# Designing an antibody Fv against Paenibacillus host factor-I protein

The target is host factor-I protein from Paenibacillus, or possibly one domain of it.

Target sequence: MKLIDRYNIYFLSLSKITVFLSNGRIVRGHIIQLHDDFLSIHDRTYGPIDIPFQSVVAVAPMSNLRKRTKKKRVVRTQAIPLSQA

Starting heavy and light chains, each numbered sequentially: VH: QVQLVQSGGEVKKPGASVKVSCKASGYTFTDYLMSWVRQAPGQGLEWMGWIITDDGYTKYAQKVQGRVSMTIDTHTSTANMELRSLRSDDTAVYYCAKSEDDDDSDPFYYFMAVWGQGTTVTVSS VL: DVVMTQSPLSLPVTLGQPASISCRSSQSVLRFNGNEFLSWFQQRPGQSPRRLIYKASNRSSGVPDRFSGSGSGTDFTLKISRVEAEDVGVYYCMQFLGQKFTFGGGTKVEIK

This is the structural model for those sequences.
Amino acid sequence: MKLIDRYNIYFLSLSKITVFLSNGRIVRGHIIQLHDDFLSIHDRTYGPIDIPFQSVVAVAPMSNLRKRTKKKRVVRTQAIPLSQA
Amino acid sequence: QVQLVQSGGEVKKPGASVKVSCKASGYTFTDYLMSWVRQAPGQGLEWMGWIITDDGYTKYAQKVQGRVSMTIDTHTSTANMELRSLRSDDTAVYYCAKSEDDDDSDPFYYFMAVWGQGTTVTVSS
Amino acid sequence: DVVMTQSPLSLPVTLGQPASISCRSSQSVLRFNGNEFLSWFQQRPGQSPRRLIYKASNRSSGVPDRFSGSGSGTDFTLKISRVEAEDVGVYYCMQFLGQKFTFGGGTKVEIK
């Protein structure tokens, strides 16, 4: 499975994901657009954020951002390093 | 106890607007997606749109795009659906339905797990 | 656009006998890690719909084990192992794909 196919699954299913950026920042939300060289993610605070693919270090699927703040810890089930794309 | 309680039935004339409310209780309103589905008399279920309840982001079905607005009030845990420029073929029972998640490690929502009681909207001249 | 086709449209059954409802999608249902995003709903006369099955085969809370879902790709089946009087109603399949919901046309289950 190519990494772009994984992004497309998250987009199609309206899944919440965590994106780890090369500058050490983290963006959480759901993908609202996929383009050839970037994805757009809807962030609760900032709305749409465009993330160039080359800026992404890893992506983790999340069941619900609210669950992480309710003391019930979720072990990362999948993370896909973009260096393999 | 999870509940979705909808506003009462309405009779409207063509060209008017209707606003249906859906008050949620028994769960954290902003954690889940709310969907709107309608059912014309003797017909099947038709999706109208959904709204992300923590930020108000929406997607509408193409058939009602331009005539529908879905909003939330997190203070009252209420989802609202407004349908404008009503036509006789908008006569239907309107439902709200909430998503859920299955377990903590699953990234997916599973949809329409709990439904409101329905709101009958009748559009007649 | 996705089209969901159910068969039969009407299904008269004898109490205690099995029932089987088919749902076919014009496009493959979204699948990830063996999970398929296909749901089944029951609507009893005069009531709101109730979700029976999600992930193609998972029963929702409170749903009796006589209901089971199966299938993959484009072809899915809801089975009732022994029909009871309370099972009268219309059954709908549904998928979520491309951030849009599509319902099947419904199958009416009646006791003959």
């Amino acid at each position: 499975m190519k990494l772009i196919d994984r992004y497309n699954i998250y987009f199609l299913s309206l899944s919440k994901i965590t994106v780890f950026l090369s500058n050490g920042r983290i963006v959480r939300g759901h993908i609202i657009q996929l383009h050839d060289d970037f994805l757009s993610i809807h962030d609760r605070t900032y709305g749409p954020i465009d993330i160039p693919f080359q800026s992404v270090v890893a992506v983790a699927p999340m069941s619900n951002l609210r669950k992480r703040t309710k003391k019930k810890r979720v072990v990362r089930t999948q993370a896909i390093p973009l260096s393999q794309a | 106890q999870v509940q979705l309680v909808q506003s009462g039935g309405e009779v409207k004339k063509p060209g008017a607007s209707v606003k249906v409310s859906c008050k949620a209780s028994g769960y954290t309103f902003t954690d889940y997606l709310m969907s709107w589905v309608r059912q014309a008399p003797g017909q099947g279920l038709e999706w109208m749109g959904w709204i992300i309840t923590d930020d108000g982001y929406t997607k509408y079905a193409q058939k009602v795009q331009g005539r529908v607005s879905m909003t939330i009030d997190t203070h009252t845990s209420t989802a609202n659906m407004e349908l404008r420029s009503l036509r006789s073929d908008d006569t239907a029972v309107y439902y709200c339905a909430k998503s859920e998640d299955d377990d903590d490690s699953d990234p997916f929502y599973y949809f329409m797990a709990v439904w409101g009681q329905g709101t009958t909207v009748t559009v007649s001249s | 656009d996705v089209v969901m086709t159910q068969s039969p449209l009407s299904l008269p059954v004898t109490l205690g006998q099995p029932a089987s409802i088919s749902c076919r999608s014009s496009q493959s249902v979204l699948r990830f890690n063996g999970n398929e995003f296909l749901s089944w709903f029951q609507q009893r006369p005069g009531q709101s719909p109730r979700r029976l099955i999600y992930k193609a085969s998972n029963r929702s809370s409170g749903v009796p084990d006589r209901f089971s879902g199966s299938g993959s790709g484009t072809d899915f089946t809801l089975k009732i192992s022994r029909v009871e009087a309370e099972d009268v109603g219309v059954y709908y399949c549904m998928q979520f794909l491309g951030q849009k919901f599509t319902f099947g046309g419904g199958t009416k289950v009646e006791i003959k």

All structures and binding outcomes here are model predictions, and experiments might show otherwise.

## The loops around target L12, L14 and K67

The first candidate is heavy L33→F + light G98→V. Heavy L33, in CDR-H1, rests against target L14, and light G98, in CDR-L3, grazes target L12. Once these edits are made, the predicted interaction is undermined, and the starting design remains the incumbent. The complex cannot be placed reliably. Both edits add bulk near the target, so crowding is plausible, but neither is tested alone.

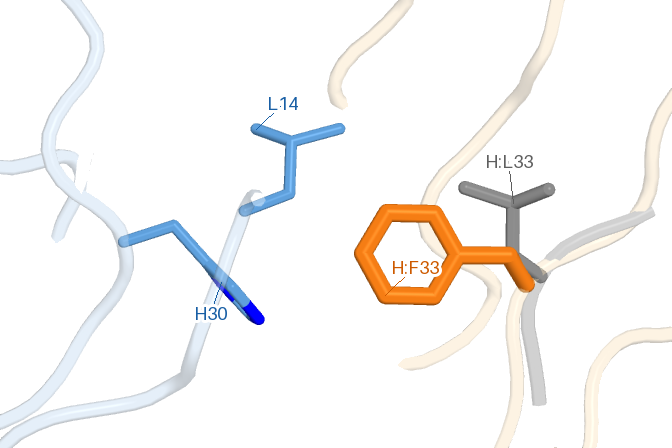
Heavy L33→F beside target L14 and H30, with the old side chain gray, the new one orange and target residues blue. The close-ups each come from a single predicted structure, whose polar contacts are dashed; a bond that most other predictions lack is treated as absent in the text.

Next comes heavy G56→L + heavy D103→Y + heavy P107→V + light F32→Y. Heavy G56 has no lasting contact. In CDR-H3, heavy D103 brushes target K67 and heavy P107 meets target P61, while light F32, in CDR-L1, lies against target R6 and I9. This variant is a stronger predicted binder and becomes the incumbent.

Heavy Y103 now packs against target K67 and K71, and light Y32 against target M1 and I9. Heavy V107 keeps the P61 contact, heavy L56 stays clear, and heavy D31 loses its salt bridge to target R66. An aromatic ring can lie along the hydrocarbon stems of lysines, which may help at heavy 103, though the gain belongs to the edits together.

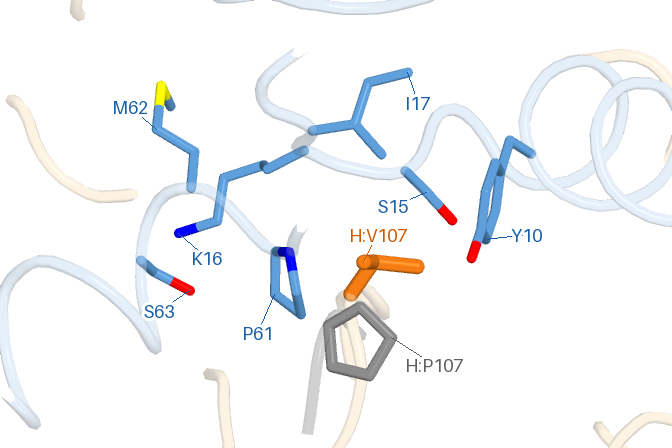
Heavy P107→V among target Y10, S15, K16 and P61.

Heavy Y103→N + light F96→Y alters the ring on target K67 and K71 and a CDR-L3 ring on target S13 and L14. The predicted call: worse than the incumbent. The binder shifts, heavy N103 makes no lasting contact, and light Y96 only skims target L12. Light F37 picks up target L12, but this apparently cannot replace the packing lost at both edited sites.

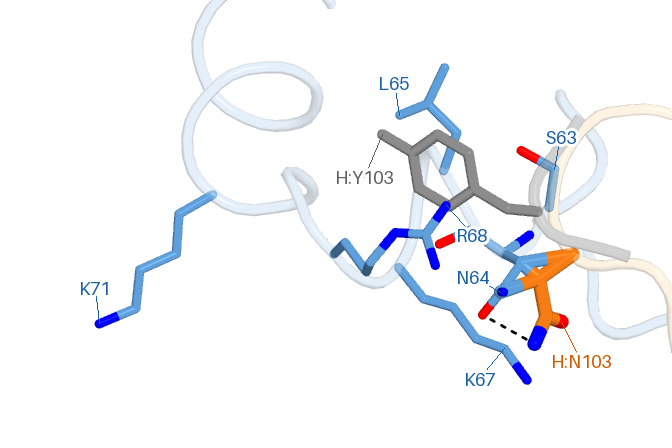
Heavy Y103→N near target N64, K67, R68 and K71.

In heavy W50→I + light G98→V, the CDR-H2 tryptophan being replaced presses on target L14, and the glycine just reaches target L12. Swap these in and the design ends up a far weaker binder in the model, with no dependable pose. Isoleucine may be too small to replace the broad indole ring. However, light G98→V also appears in the first losing candidate and could contribute to both results.

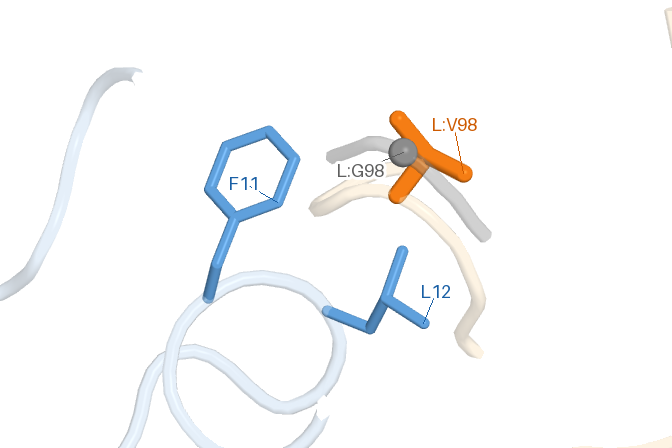
Light G98→V beside target F11 and L12.

Light L97→I + light Q99→L changes CDR-L3 alone. Light L97 contacts target L12, while light Q99 hydrogen-bonds to the backbone of target F11 and I31 and packs on F11 and L14. Once both edits are made, the modelled interaction is weakened and the pose becomes uncertain. A leucine side chain cannot form the glutamine's hydrogen bonds, a likely cost, although the altered branching at light 97 may also matter.

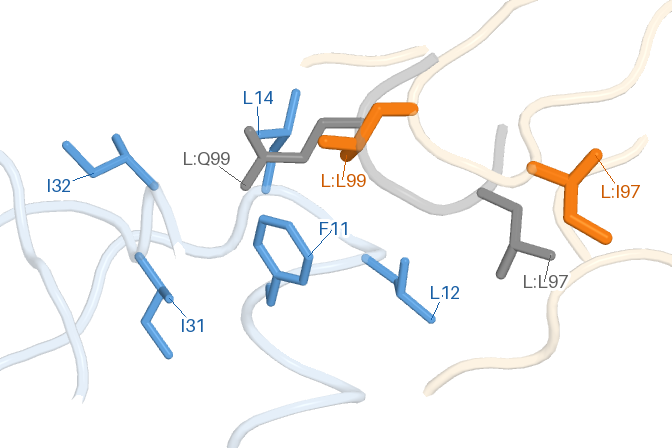
Light Q99→L and light L97→I near target F11, L12, L14 and I31.

## CDR-H2 and its neighbors

Heavy W50→S + heavy Y57→H replaces the ring on target L14 and another on target I32 and H42. As a variant of the incumbent, this is a weaker predicted binder. No trustworthy complex emerges. Both replacements are smaller and more polar, so they probably cover these target side chains less well.

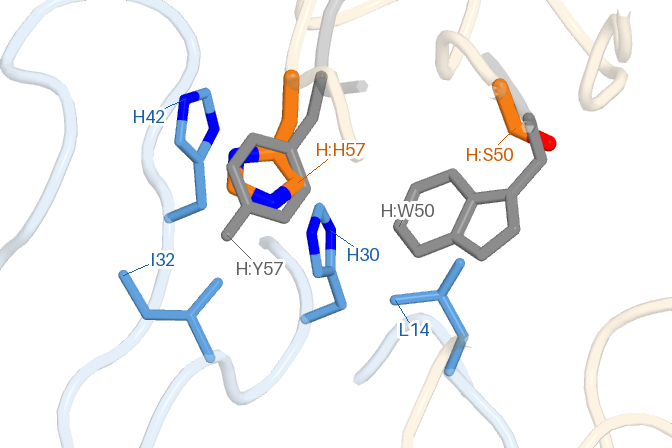
Heavy Y57→H and heavy W50→S with target L14, H30, I32 and H42.

Heavy D54→K reverses the charge of a residue whose backbone hydrogen-bonds to target R44. The computed call: worse. The model cannot settle on a pose, and this single edit is responsible. Lysine has the same backbone groups, so the likelier problem is a positive side chain near target R44 and other basic residues.

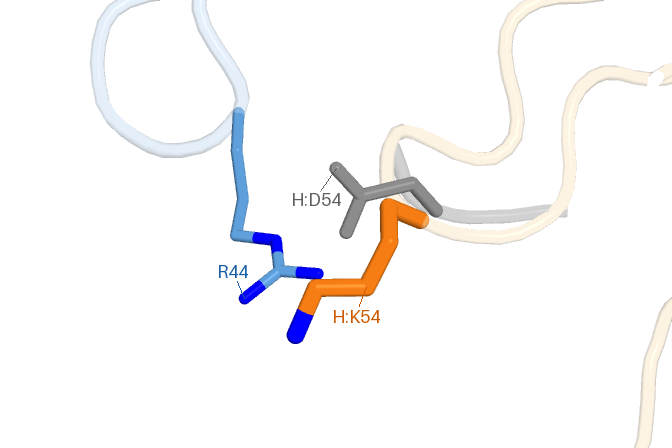
Heavy D54→K near target R44, with the variant laid onto the earlier design's pose.

The next candidate is heavy L33→I + heavy I52→K + heavy S105→R + light F96→I. Heavy L33 now only grazes target L14, heavy I52 contacts target L14 and H30, heavy S105 has no regular partner, and light F96 covers target S13 and L14. With these swapped in, the design is expected to bind more weakly.

Heavy I33 packs on target L14, heavy R105 brushes target R68, and heavy D55 gains a hydrogen bond to target H42. Yet heavy K52 and light I96 both let go of L14, keeping only target H30 and S13 respectively. The new lysine also sits close to target K16, so repulsion may compound the lost packing.

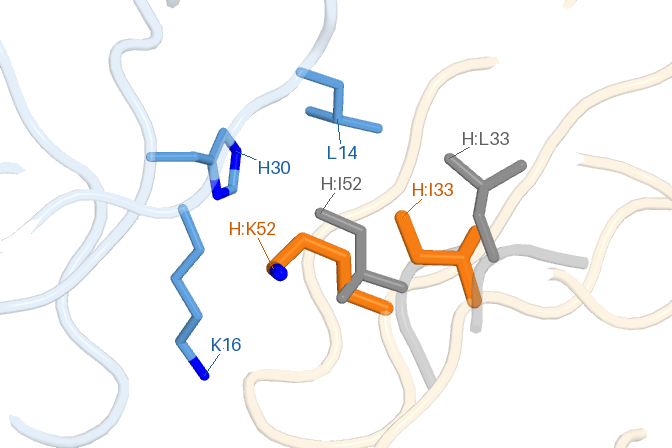
Heavy I52→K and heavy L33→I near target L14, K16 and H30.

Heavy L33→Y + heavy Y103→M exchanges the leucine at the edge of target L14 and the tyrosine on target K67 and K71. Once the pair is introduced, the predicted interaction suffers, and the binder has no reliable placement. Both aromatic substitutions at heavy 33 have now accompanied this result, suggesting limited room, but losing the ring at heavy 103 is another explanation.

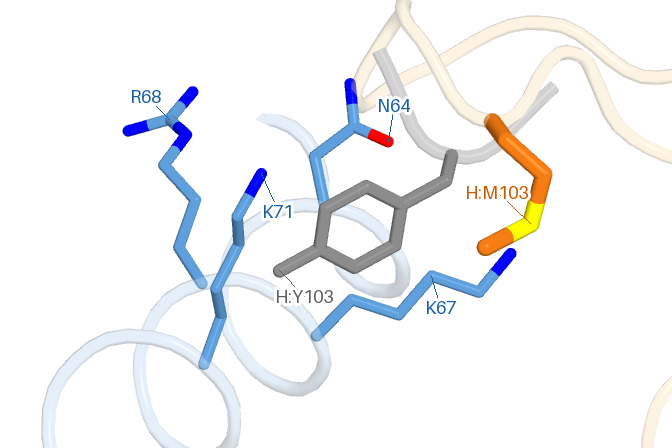
Heavy Y103→M near target K67, R68 and K71, with the variant laid onto the earlier design's pose.

Heavy Y57→N changes only the ring lying against target I32 and H42. The variant is predicted to be a far weaker binder than the incumbent, and its pose is unresolved. A short amide probably cannot span this patch as tyrosine does. The earlier loss involving histidine here is consistent with a need for a large ring.

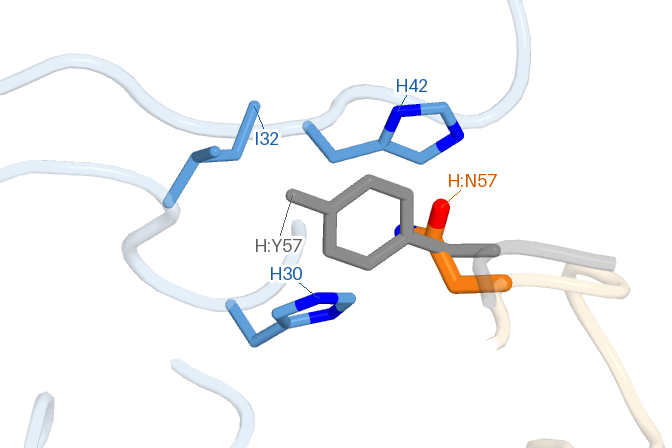
Heavy Y57→N beside target H30, I32 and H42.

## The rim of the interface

Heavy S105→T + light Y32→F pairs a serine lacking steady contacts with a reversal of the earlier edit at the ring touching target M1 and I9. The modelled call: worse. The binder moves, light F32 retains only target I9, and heavy T105 barely reaches target K67. Heavy D101 also loses its salt bridge to that lysine. Tyrosine's extra reach may be useful, though the threonine could also drive the shift.

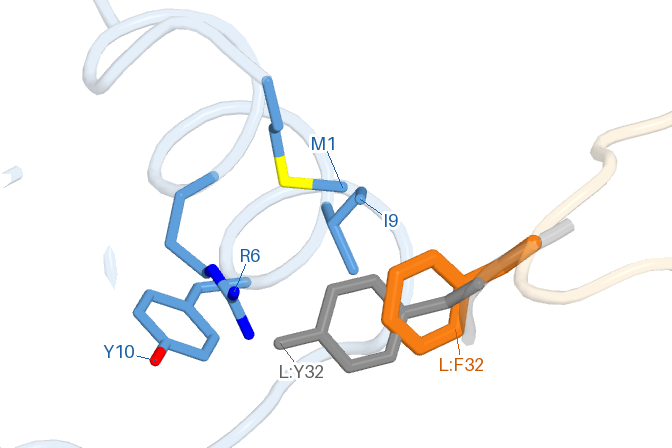
Light Y32→F near target M1, R6, I9 and Y10.

The following candidate is heavy D31→N + heavy I52→F + heavy D54→N + heavy S105→T. Heavy D31 skims target R66, heavy I52 meets target L14 and H30, heavy D54 bonds through its backbone to target R44, and heavy S105 is free. Swap in this set and predicted binding is weaker, with no convincing pose. Removing negative charges opposite a basic surface may hurt, as may enlarging heavy 52, but the effects cannot be separated.

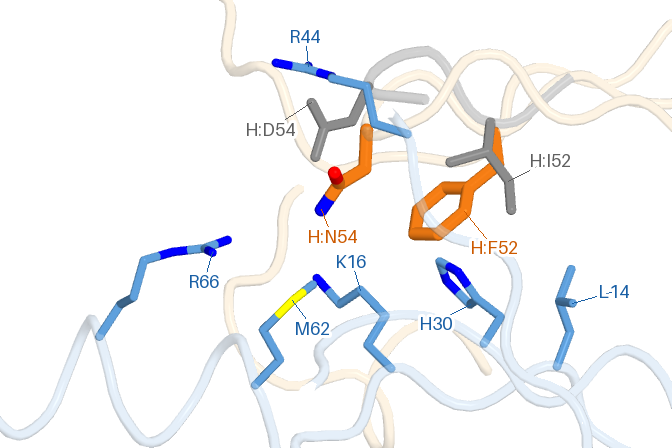
Heavy D54→N and heavy I52→F near target L14, K16, H30 and R44, with the variant laid onto the earlier design's pose.

## The surface around target S15, K16 and H42

Heavy F108→S replaces a CDR-H3 ring that packs against target I9 and S13. Once this edit is made, the predicted interaction is strengthened, and the candidate becomes the incumbent.

The binder repositions. Heavy S108 sits against target S15, hydrogen-bonding to it through its own backbone, and also bonds to the backbone of target K16. Heavy Y57 gains target L14, and heavy D101 moves its salt bridge from target K67 to K70. The small polar residue probably lets the loop approach closely enough to make bonds that the ring obstructed.

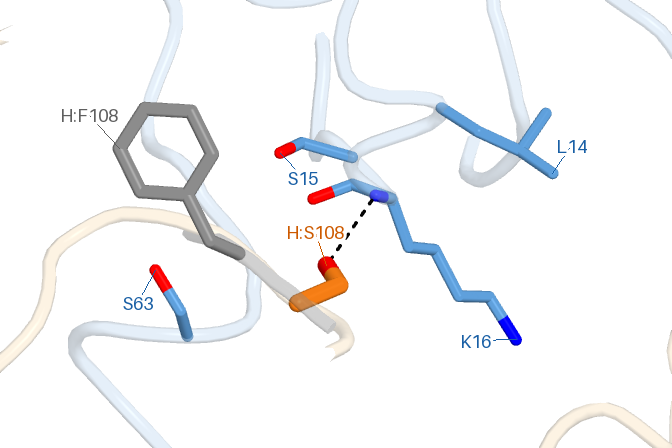
Heavy F108→S near target L14, S15 and K16, with the old binder laid onto the new pose.

Next is heavy D54→E + heavy Y109→W + light Y32→V + light F96→Y. Heavy D54 now pairs with target K16 while keeping its backbone bond to target R44. Heavy Y109 packs on target L14 and hydrogen-bonds to H30. Light Y32 touches target M1 and I9 and hydrogen-bonds to R6, and light F96 covers target S13 and L14. As a variant of the incumbent, this combination is a weaker predicted binder.

Heavy E54 preserves the aspartate's contacts, but heavy W109 loses the H30 bond, and light V32 merely brushes target I9 and S13. Light Y96 trades its packing for a bond to the target L12 backbone. CDR-H3 gains backbone hydrogen bonds with target L14, S15 and K67, although heavy S108 stops packing on S15. The lost ring contacts seem to outweigh these additions.

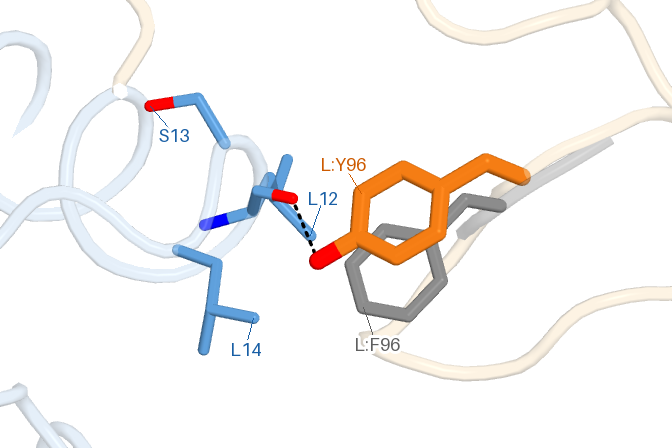
Light F96→Y beside target L12, S13 and L14.

In heavy D55→S + heavy Y110→N, the CDR-H2 aspartate hydrogen-bonds to target H30 and lies against target H42 and R44, whereas the CDR-H3 tyrosine has no lasting contact. The predicted call: far better. Both edits are carried forward.

Heavy S55 bonds through its backbone to target H42 and still touches R44, while heavy N110 stays off the target. Heavy L33 regains target L14, the backbone of heavy D102 bonds to target K67, and heavy D106 bonds to target Y10. Heavy Y57 gives up target L14 and H30. The smaller side chains may let the loops settle more closely, but the contacts do not fully explain so large a gain or assign it to either edit.

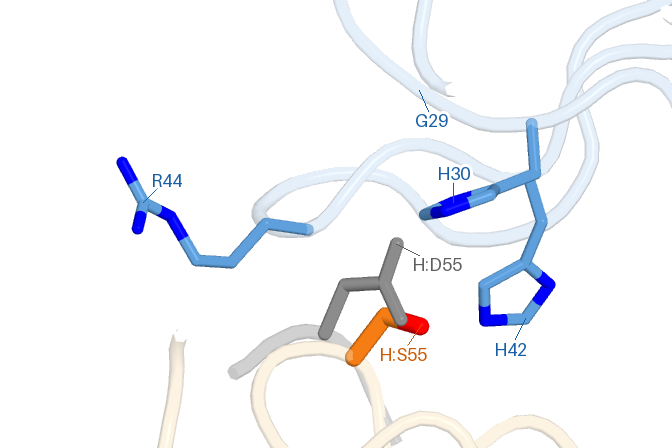
Heavy D55→S near target H30, H42 and R44.

Heavy M112→I + light F96→L combines a CDR-H3 methionine that stays clear of the target with the ring on target S13 and L14. Swap these in and the model gives a weaker binder. Heavy I112 makes no steady contact, and light L96 keeps only target S13. In the shifted pose, heavy L56 reaches target R44, but heavy L33, D101 and D102 lose target L14, K70 and K67 respectively. Every replacement of light F96 has lost L14, suggesting that phenylalanine fits particularly well, though each came with other edits.

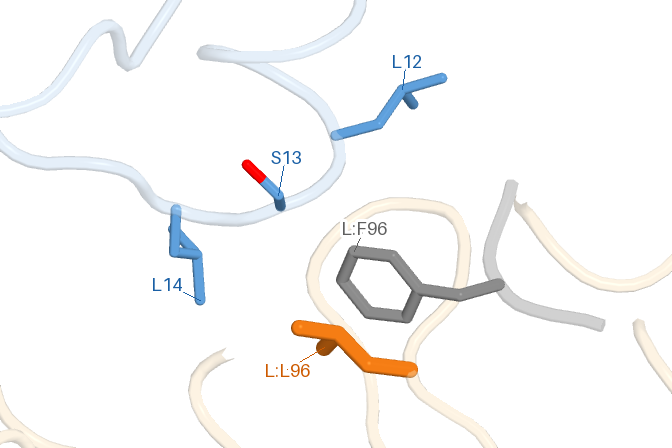
Light F96→L beside target L12, S13 and L14.

Heavy T58→A + heavy D102→Y changes a CDR-H2 threonine with no regular contact and the aspartate whose backbone bonds to target K67. Once these edits are made, the computed interaction is undermined.

Heavy A58 stays clear, while heavy Y102 packs on target K16, S63 and R66 and bonds to the K16 backbone. The pose shifts, adding salt bridges from heavy D31 and D54 to target K16 and R44, and a backbone bond from heavy V107 to target S15. However, heavy L33 leaves target L14, heavy D101 leaves target K70, and heavy S105 loses its backbone bond to target K67. The new contacts apparently displace a better arrangement.

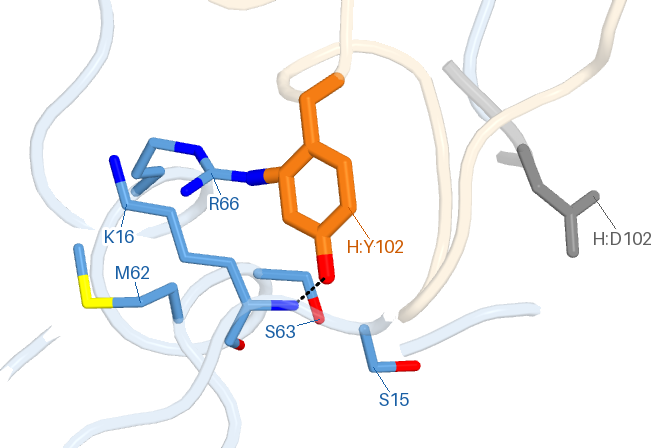
Heavy D102→Y near target K16, S63 and R66, with the old binder laid onto the new pose.

## What the target asks of a binder

The best design carries heavy D55→S + heavy G56→L + heavy D103→Y + heavy P107→V + heavy F108→S + heavy Y110→N + light F32→Y. Its predicted binding is far better than the starting design's, with moderate confidence in the modelled interface.

Final sequences: VH: QVQLVQSGGEVKKPGASVKVSCKASGYTFTDYLMSWVRQAPGQGLEWMGWIITDSLYTKYAQKVQGRVSMTIDTHTSTANMELRSLRSDDTAVYYCAKSEDDYDSDVSYNFMAVWGQGTTVTVSS VL: DVVMTQSPLSLPVTLGQPASISCRSSQSVLRYNGNEFLSWFQQRPGQSPRRLIYKASNRSSGVPDRFSGSGSGTDFTLKISRVEAEDVGVYYCMQFLGQKFTFGGGTKVEIK

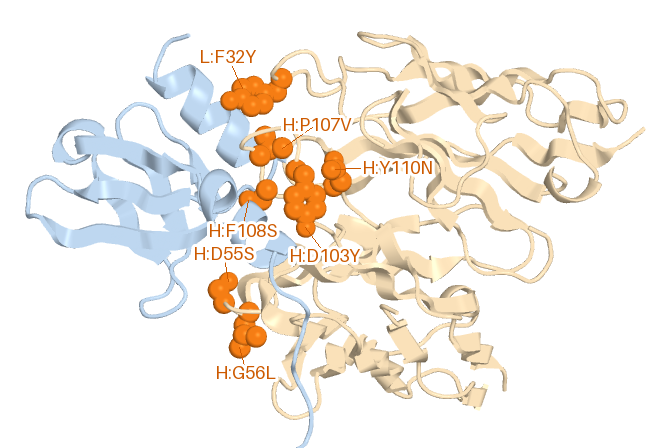
The whole final complex, with the target pale blue, the binder pale orange and side chains that differ from the start as orange spheres.

The predictions favor a hydrophobic enclosure for target L14, built from aliphatic heavy L33 and I52 and aromatic heavy W50, heavy Y109 and light F96. Around it, they favor tyrosines at heavy 57 for target I32 and H42, heavy 103 for target K67 and K71, and light 32 for target M1, R6 and I9.

Where the target offers backbone, the model prefers well-placed polar groups: light Q99 for target F11 and I31, and a small serine at heavy 108 for target S15 and K16. Serine also appears to suit heavy 55, beside target H42. Acidic residues complement the basic rim, with heavy D54 facing target K16, heavy D31 and D101 facing K70, and heavy D106 facing R6.

The predictions argue against positive charge at heavy 54 and a short amide at heavy 57. Less directly, since the edits came in groups, they discourage lysine at heavy 52, added bulk at heavy 33 or light 98, and new contacts gained at the expense of packing around target L14.